# Nanobody designs against a Flavobacterium columnare plasmid stabilization system protein

Target, the plasmid stabilization system protein: MKNFKLVIKSNAQLDLKENINWYNQQKKGLGKTFYAYVKKKAKQLQNYPYSAENRYLDIRTAVIEKFPYMLHYIVDYNNKTIIILAVLHTSKNPDTHYIK

Starting nanobody (numbered sequentially, without an antibody scheme): QVQLVESGGGLVQAGGSLRLSCAASGFTYDIYAAHWYRQAPGKEREWVAAILWDSGSTHYADSVKGRFTISRDNAKNTVYLQMNSLKPEDTAVYYCNVLAEAGPGRLRRYWGQGTQVTVSS

Here is the predicted structure of the unmutated complex.
């Protein structure tokens, strides 16, 4: 089924809580829908943890379907773990922080 | 505030060894990963090695595998690069890079100023 474990770091857990609460304030139940798409993306990462790129142990991003958010994560291949570091709005791009 | 300071560079003959250090200070949030990069004159910056802070998992570029060892000391917030069997093609400025939490909802990558390594034949 899934090959990799999932760890959501505390800062990312706070992101999720804030985003879910915000969406629920916009429309009843929308936070639950948002979280469902976050979980769907996380499961996809657990099943397909690497791209063809050779950036090992560095931060990666994945777009969350239907919502303007991205997961920021690292793949720890040695421990077979996807580590979610943040869940951020796509407009929250602090400079180019990631190097190939 | 946040600072990364590399040290340990210098001039060494081929076949020799050097140990680079990168001292991280001023971090109030978690460090997630550290990397070493290098840049030789006229070339693009090249990734060398990485380490995850919590697990200690490492990975190396093929060009240095078996000769270089990245490590960290969590208590000192310091990253090391042990470079053995140095070759003239290892000549470069070596940069420490840290990926860390920079506040609620913020990730940030920090760079040191670099330390010169020169390997003479």
């Amino acid at each position: 089924m899934k090959n990799f474990k999932l760890v959501i770091k505390s800062n990312a857990q706070l992101d999720l809580k804030e985003n879910i609460n915000w969406y629920n304030q916009q429309k009843k139940g929308l936070g639950k829908t948002f979280y469902a798409y976050v979980k769907k993306k996380a499961k996809q990462l657990q099943n397909y943890p690497y791209s063809a790129e050779n950036r090992y142990l560095d931060i990666r991003t994945a777009v969350i379907e239907k919502f303007p958010y991205m997961l920021h994560y690292i793949v720890d291949y040695n421990n077979k773990t996807i580590i979610i570091l943040a869940v951020l709005h796509t407009s929250k791009n602090p400079d180019t922080h990631y190097i190939k | 505030q946040v600072q990364l300071v590399e040290s340990g560079g210098g001039l060494v003959q081929a076949g020799g060894s050097l140990r680079l250090s990168c001292a991280a200070s001023g971090f109030t949030y978690d460090i997630y990963a550290a990397h070493w990069y290098r840049q030789a004159p006229g070339k693009e910056r090249e990734w060398v090695a990485a380490i995850l802070w919590d697990s200690g998992s490492t990975h190396y570029a093929d060009s240095v595998k078996g000769r270089f060892t990245i490590s960290r000391d969590n208590a000192k917030n310091t990253v090391y690069l042990q470079m053995n069997s140095l070759k003239p093609e290892d000549t470069a400025v070596y940069y420490c890079n840290v990926l860390a939490e920079a506040g609620p909802g913020r990730l940030r990558r920090y760079w040191g100023q670099g330390t010169q390594v020169t390997v003479s034949s």

All structures and binding effects described here were computed with a model rather than measured.

## p.Ser55Thr, p.Glu101Gln, p.Pro104Arg and p.Arg109Tyr

Together, p.Ser55Thr in CDR2 and p.Glu101Gln, p.Pro104Arg and p.Arg109Tyr in CDR3 were predicted to be beneficial, and this design became the parent sequence. Where Pro104 had grazed target Asn11, Arg104 hydrogen-bonded to it, lay against Leu14 and formed salt bridges with Asp15 and Glu18 on the same helix. Tyr109 traded a salt bridge with target Asp58 for hydrogen bonds and packing along Tyr56 to Ile59. Thr55 and Gln101 kept their predecessors' contacts, so positions 104 and 109 were the likelier contributors, though neither was isolated here.

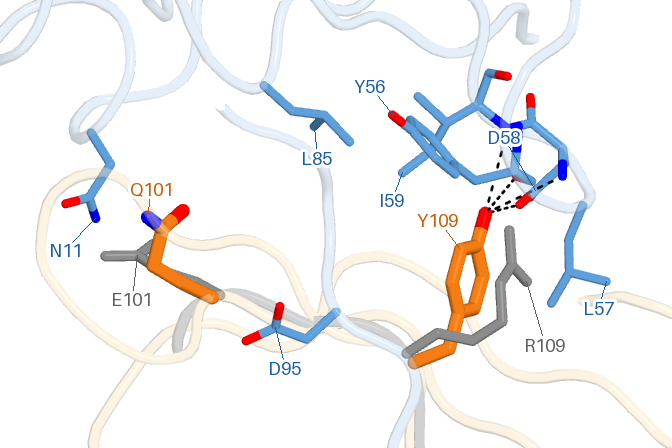
Replacements p.Arg109Tyr and p.Glu101Gln near target Asn11 and Tyr56 to Ile59, with old side chains gray, new ones orange and target residues blue. In every panel, a dashed line is a polar contact in that particular model; some don't hold up in repeat predictions, and the text doesn't count them.

## p.Arg108Leu

The calculation favored p.Arg108Leu in CDR3, and it was carried forward. Arg108 had paired with target Asp95 and rested on His97. In a shifted pose, leucine lay against target Tyr98, Ile99 and Lys100 instead. Nonpolar packing on this C-terminal tail was apparently worth more than the salt bridge.

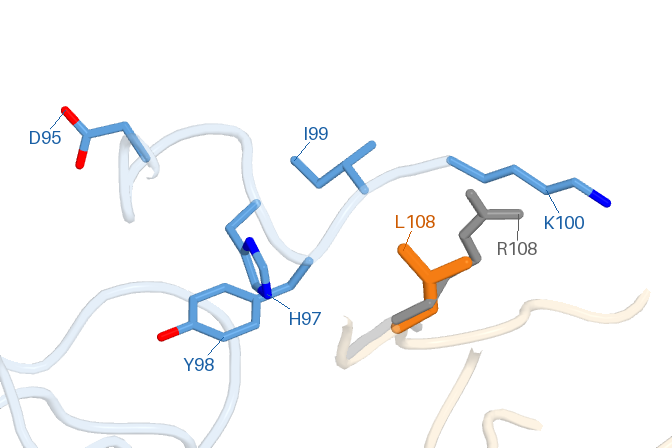
Replacement p.Arg108Leu beside target Asp95 and His97 to Lys100.

## p.Leu107Phe

With p.Leu107Phe in CDR3, the design was expected to be a much weaker binder than the parent sequence. Leu107 had nestled against target Leu85, Ala86 and Tyr98, its backbone hydrogen-bonded to His97. Phenylalanine kept Leu85 and Ala86 but exchanged the others for Ile59 and His72. The pose moved, and binder Arg104 lost its bond to the backbone of target Asn11, suggesting that the ring fitted only by displacing the loop.

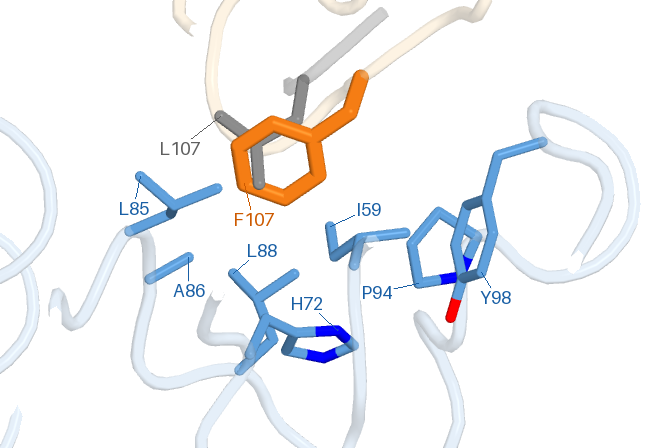
Replacement p.Leu107Phe among target Ile59, His72, Leu85, Ala86 and Tyr98.

## p.Leu52Glu, p.Ser57Thr, p.His59Arg and p.Leu99Ile

Combining p.Leu52Glu, p.Ser57Thr and p.His59Arg in CDR2 with p.Leu99Ile in CDR3 was predicted to be strongly deleterious. The original residues had contacted target Asp76, Asn78 and Leu85, but the new design could not be placed reliably. Glu52 may have been repelled by target Asp76, although no single replacement could be blamed.

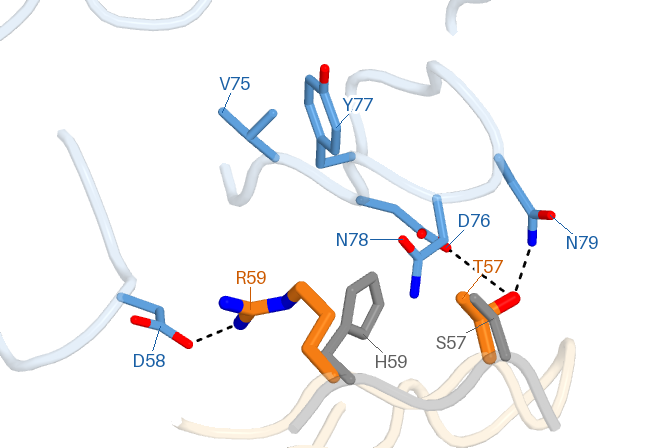
Replacements p.Ser57Thr and p.His59Arg near target Asp58 and Val75 to Asn79.

## p.Arg104Lys

The CDR3 replacement p.Arg104Lys was strongly disfavored by the calculation. Lysine preserved the salt bridge to target Glu18 but none of arginine's contacts with Asn11, Leu14 or Asp15. Positive charge alone seemed insufficient, probably because a broad guanidinium group can engage neighboring helical turns more readily than an amine can.

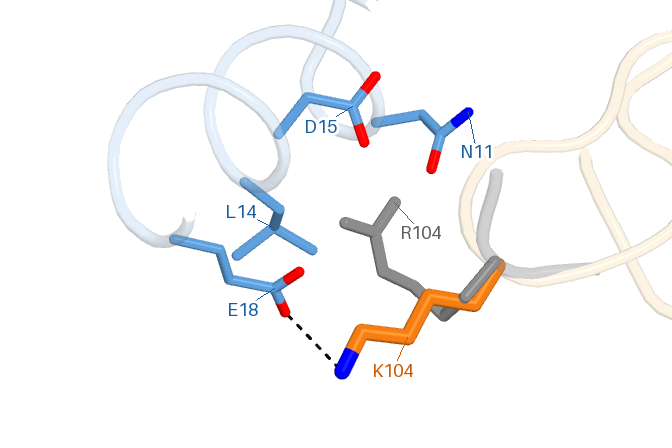
Replacement p.Arg104Lys facing target Asn11, Leu14, Asp15 and Glu18.

## p.Arg106Ser

A much weaker binder was expected from p.Arg106Ser in CDR3. Arg106 had hydrogen-bonded to the backbone of target His97, whereas serine made no lasting contact. It was presumably too short to help hold the target's tail.

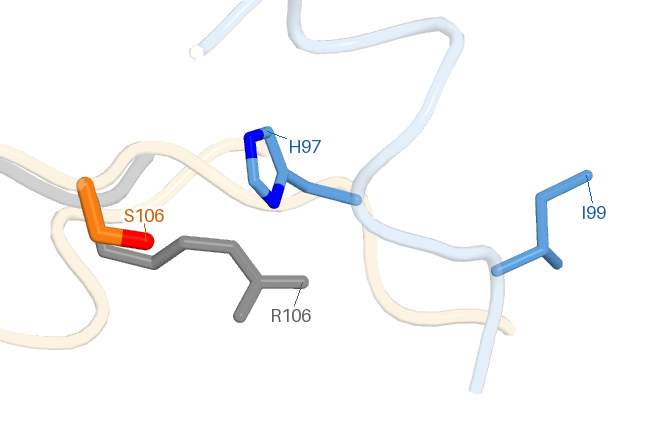
Replacement p.Arg106Ser with target His97 and Ile99.

## p.Arg106Tyr

At the same position, p.Arg106Tyr was predicted to be deleterious. Tyrosine only brushed target Lys92 and His97, without arginine's hydrogen bond, and binder Leu108 lost touch with target Ile99. A new bond from the backbone of binder Gly105 to target Lys92 may explain why the penalty was smaller than with serine.

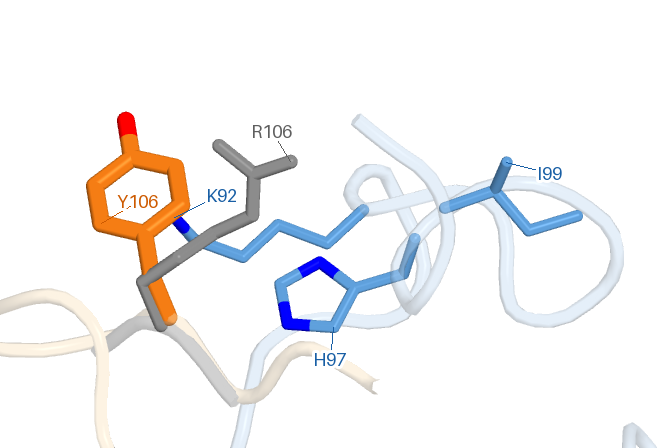
Replacement p.Arg106Tyr with target Lys92, His97 and Ile99.

## p.Leu107Ala

The calculation strongly disfavored p.Leu107Ala in CDR3. Alanine still touched target Tyr98 but no longer reached Leu85 or Ala86. The pose shifted, and binder Arg104 and Arg106 lost their bonds to the target backbone. Alongside the phenylalanine result, this suggested a site that needed roughly leucine's size and shape.

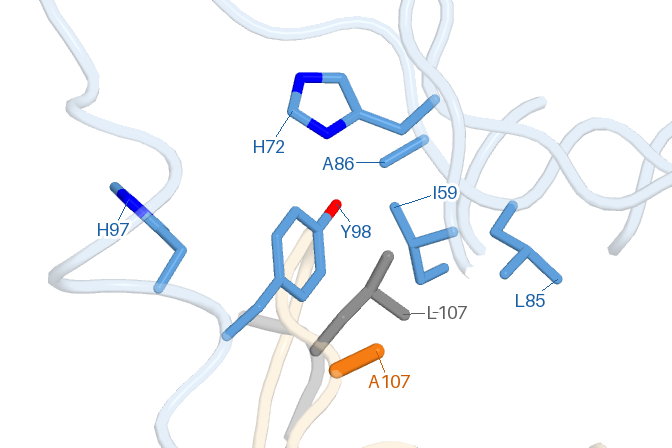
Replacement p.Leu107Ala among target Leu85, Ala86, His97 and Tyr98.

## p.Asp30Ser, p.Ala100Ser, p.Gln101Ser and p.Tyr109Glu

The design carrying p.Asp30Ser in CDR1 and p.Ala100Ser, p.Gln101Ser and p.Tyr109Glu in CDR3 was expected to bind far more weakly. It adopted a different pose, in which Ser30 hydrogen-bonded to target Asn11, Ser101 only skimmed that residue and position 100 still had no steady partner. Glu109 abandoned tyrosine's site and merely grazed target Pro94. A carboxylate plausibly suited neither the nonpolar residues of that site nor target Asp58, though its effect was not isolated.

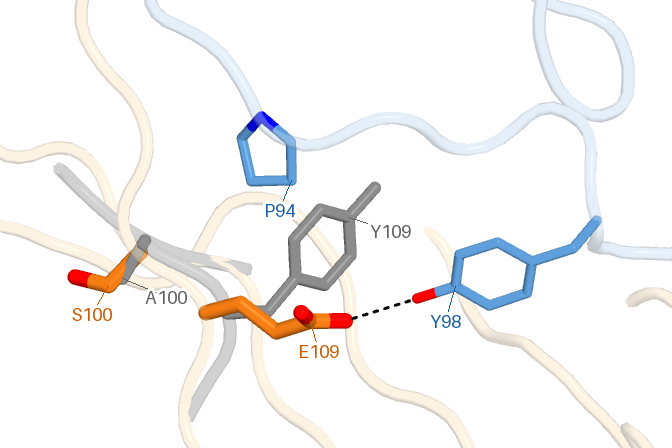
Replacements p.Tyr109Glu and p.Ala100Ser near target Pro94 and Tyr98, with the old binder superimposed on the new pose.

## p.Leu52Phe

In CDR2, p.Leu52Phe was predicted to be beneficial and joined the parent sequence. Leucine had rested only on target Asp76, while phenylalanine also covered Ile74, Val75 and Ile83. The larger, flat ring probably buried nonpolar strand surface that leucine had left open.

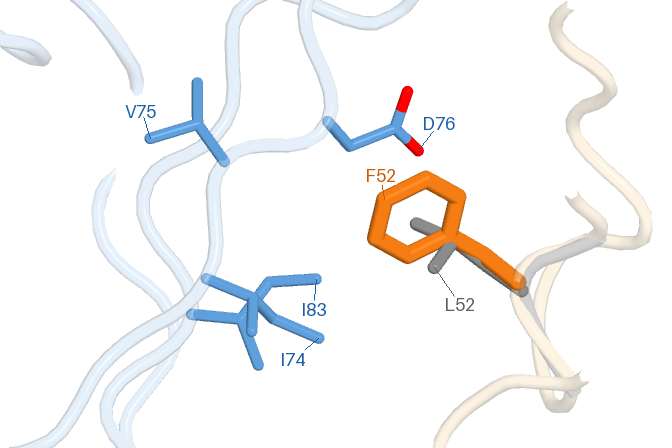
Replacement p.Leu52Phe against target Ile74, Val75, Asp76 and Ile83.

## p.Phe52His, p.Ser57Ala, p.Arg104Lys and p.Tyr109Trp

Taken together, p.Phe52His, p.Ser57Ala, p.Arg104Lys and p.Tyr109Trp were heavily disfavored by the calculation. No trustworthy pose emerged, so the new CDR2 and CDR3 contacts were unknown. Lys104 had already been costly alone, and Ala57 lacked the hydroxyl for bonding to target Asp76. His52 and Trp109 could not be judged separately.

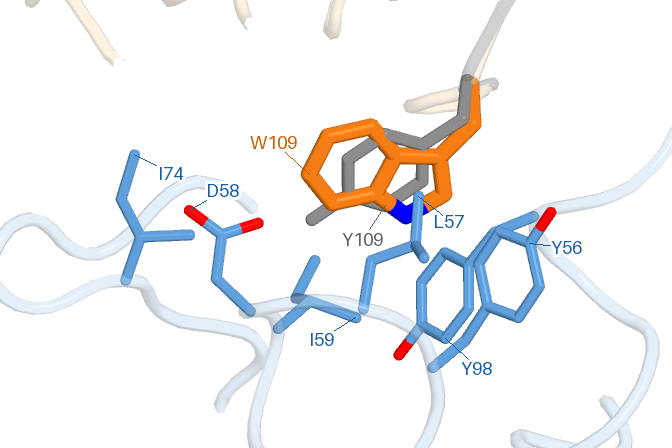
Replacement p.Tyr109Trp, overlaid on the parent sequence's pose, near target Tyr56 to Ile59 and Tyr98.

## p.Tyr109Ile

The CDR3 replacement p.Tyr109Ile was predicted to be highly deleterious. Isoleucine still lay against target Tyr56, Leu57 and Ile59, but lost the hydrogen bonds to Asp58 and Ile59 and all contact with Tyr98. Binder Arg106 and Leu107 also released target His97. Tyrosine seemed to link the target's Tyr56 to Ile59 segment with its tail, a span the shorter, branched side chain could not cover.

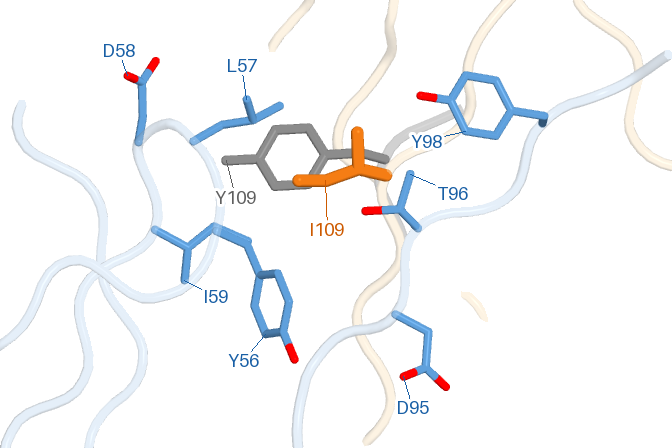
Replacement p.Tyr109Ile with target Tyr56 to Ile59, Asp95, Thr96 and Tyr98.

## p.Arg104Ser

Introducing p.Arg104Ser into CDR3 was expected to give a far weaker binder. Serine had no stable target contact, so arginine's whole network with Asn11, Leu14, Asp15 and Glu18 disappeared. As in the lysine design, a new hydrogen bond from binder Gln101 to target Asn11 evidently did not compensate.

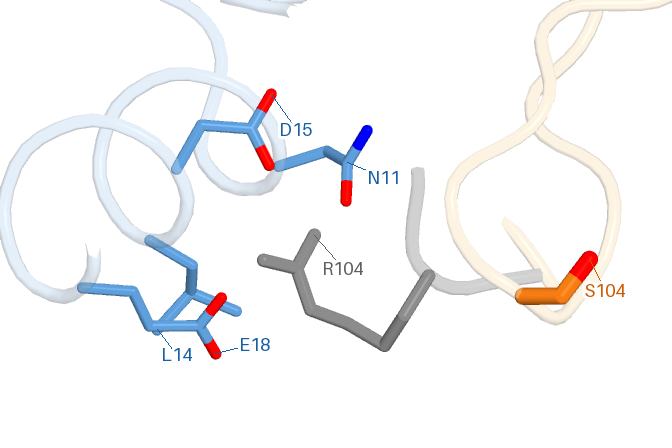
Replacement p.Arg104Ser facing target Asn11, Leu14, Asp15 and Glu18.

## p.Asp30Leu, p.Ala33Glu, p.Phe52Lys and p.Leu99Ile

The calculation strongly disfavored the combination of p.Asp30Leu, p.Ala33Glu, p.Phe52Lys and p.Leu99Ile, spread across all three CDRs. The model found no dependable binding mode. Binder Ala33, Phe52 and Leu99 had all bordered target Ile74, so placing charges at 33 and 52 beside this hydrophobic patch was a plausible but unproven cause.

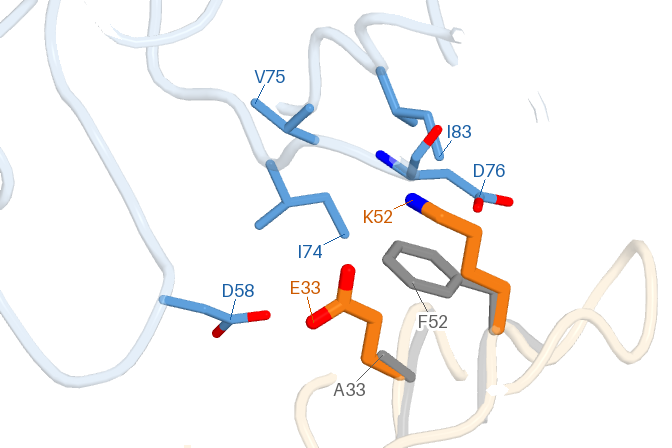
Replacements p.Phe52Lys and p.Ala33Glu, overlaid on the parent sequence's pose, near target Asp58, Ile74 to Asp76 and Ile83.

## p.His35Lys, p.His59Lys, p.Arg106Gln and p.Tyr109Phe

As a group, p.His35Lys, p.His59Lys, p.Arg106Gln and p.Tyr109Phe were predicted to be deleterious. In CDR1, Lys35 turned a hydrogen bond with target Asp58 into a salt bridge, but Lys59 and Gln106 gave up bonds to target Asn78 and His97, respectively. Phe109 retained tyrosine's packing and its backbone bond with target Tyr98, while losing the bonds to Asp58 and Ile59. The polar losses apparently outweighed the gain, though keeping the ring may have limited the damage.

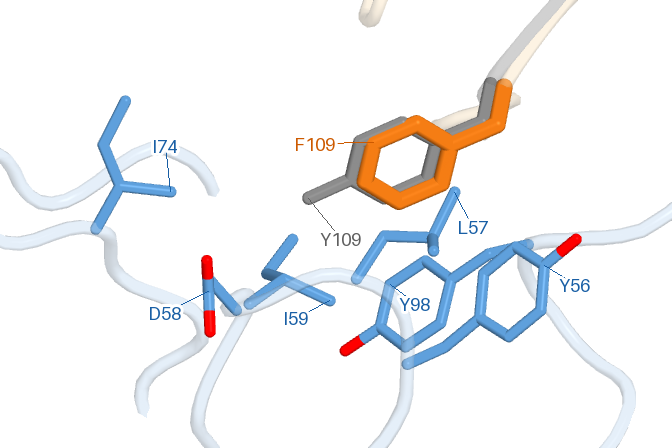
Replacement p.Tyr109Phe with target Tyr56 to Ile59, Ile74 and Tyr98.

## p.Asp30Trp, p.Tyr32His, p.Leu107Met and p.Leu108Thr

With p.Asp30Trp and p.Tyr32His in CDR1 and p.Leu107Met and p.Leu108Thr in CDR3, a much weaker binder was expected. Trp30 hardly met the target, and His32 kept target Leu85 but lost Lys9. In a shifted pose, Met107 and Thr108 engaged the target around Pro94 and Asp95 rather than Tyr98 to Lys100. A looser hold on the end of the tail may have contributed, but the replacements could not be disentangled.

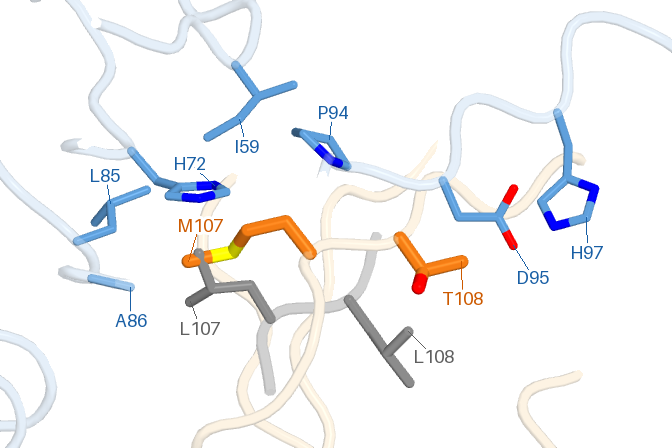
Replacements p.Leu107Met and p.Leu108Thr near target Ile59, Leu85, Pro94, Asp95 and His97.

## The resulting sequence and the target's preferences

The best design carried p.Leu52Phe, p.Ser55Thr, p.Glu101Gln, p.Pro104Arg, p.Arg108Leu and p.Arg109Tyr. It was expected to be a far stronger binder than the starting nanobody, and its interface was modelled with confidence.

Final sequence: QVQLVESGGGLVQAGGSLRLSCAASGFTYDIYAAHWYRQAPGKEREWVAAIFWDTGSTHYADSVKGRFTISRDNAKNTVYLQMNSLKPEDTAVYYCNVLAQAGRGRLLYYWGQGTQVTVSS

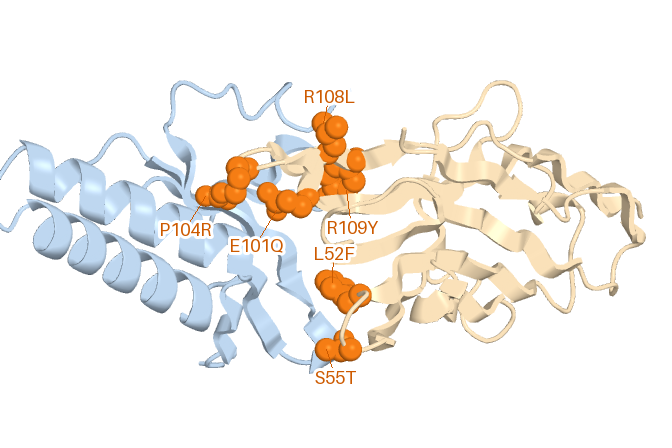
The whole final complex, with the target pale blue, the binder pale orange and side chains differing from the start as orange spheres.

The predictions favored an interface carried mainly by CDR3. They preferred arginine at 104 for the target's acidic helix, arginine at 106 for the backbone of target His97, leucine at 107 against target Leu85 and Ala86, and leucine at 108 along the tail. At 109 they preferred tyrosine, which combined aromatic packing with hydrogen bonding around target Asp58. In CDR2 they favored phenylalanine at 52 over target Ile74 and Ile83, with binder Ser57 and His59 supplying hydrogen bonds to target Asp76 and Asn78.

The calculation disfavored lysine or serine at 104, serine or tyrosine at 106, alanine or phenylalanine at 107, and isoleucine at 109. Designs that introduced a charge at 33, 52 or 109 also fared poorly, although those replacements were only seen in combination with others.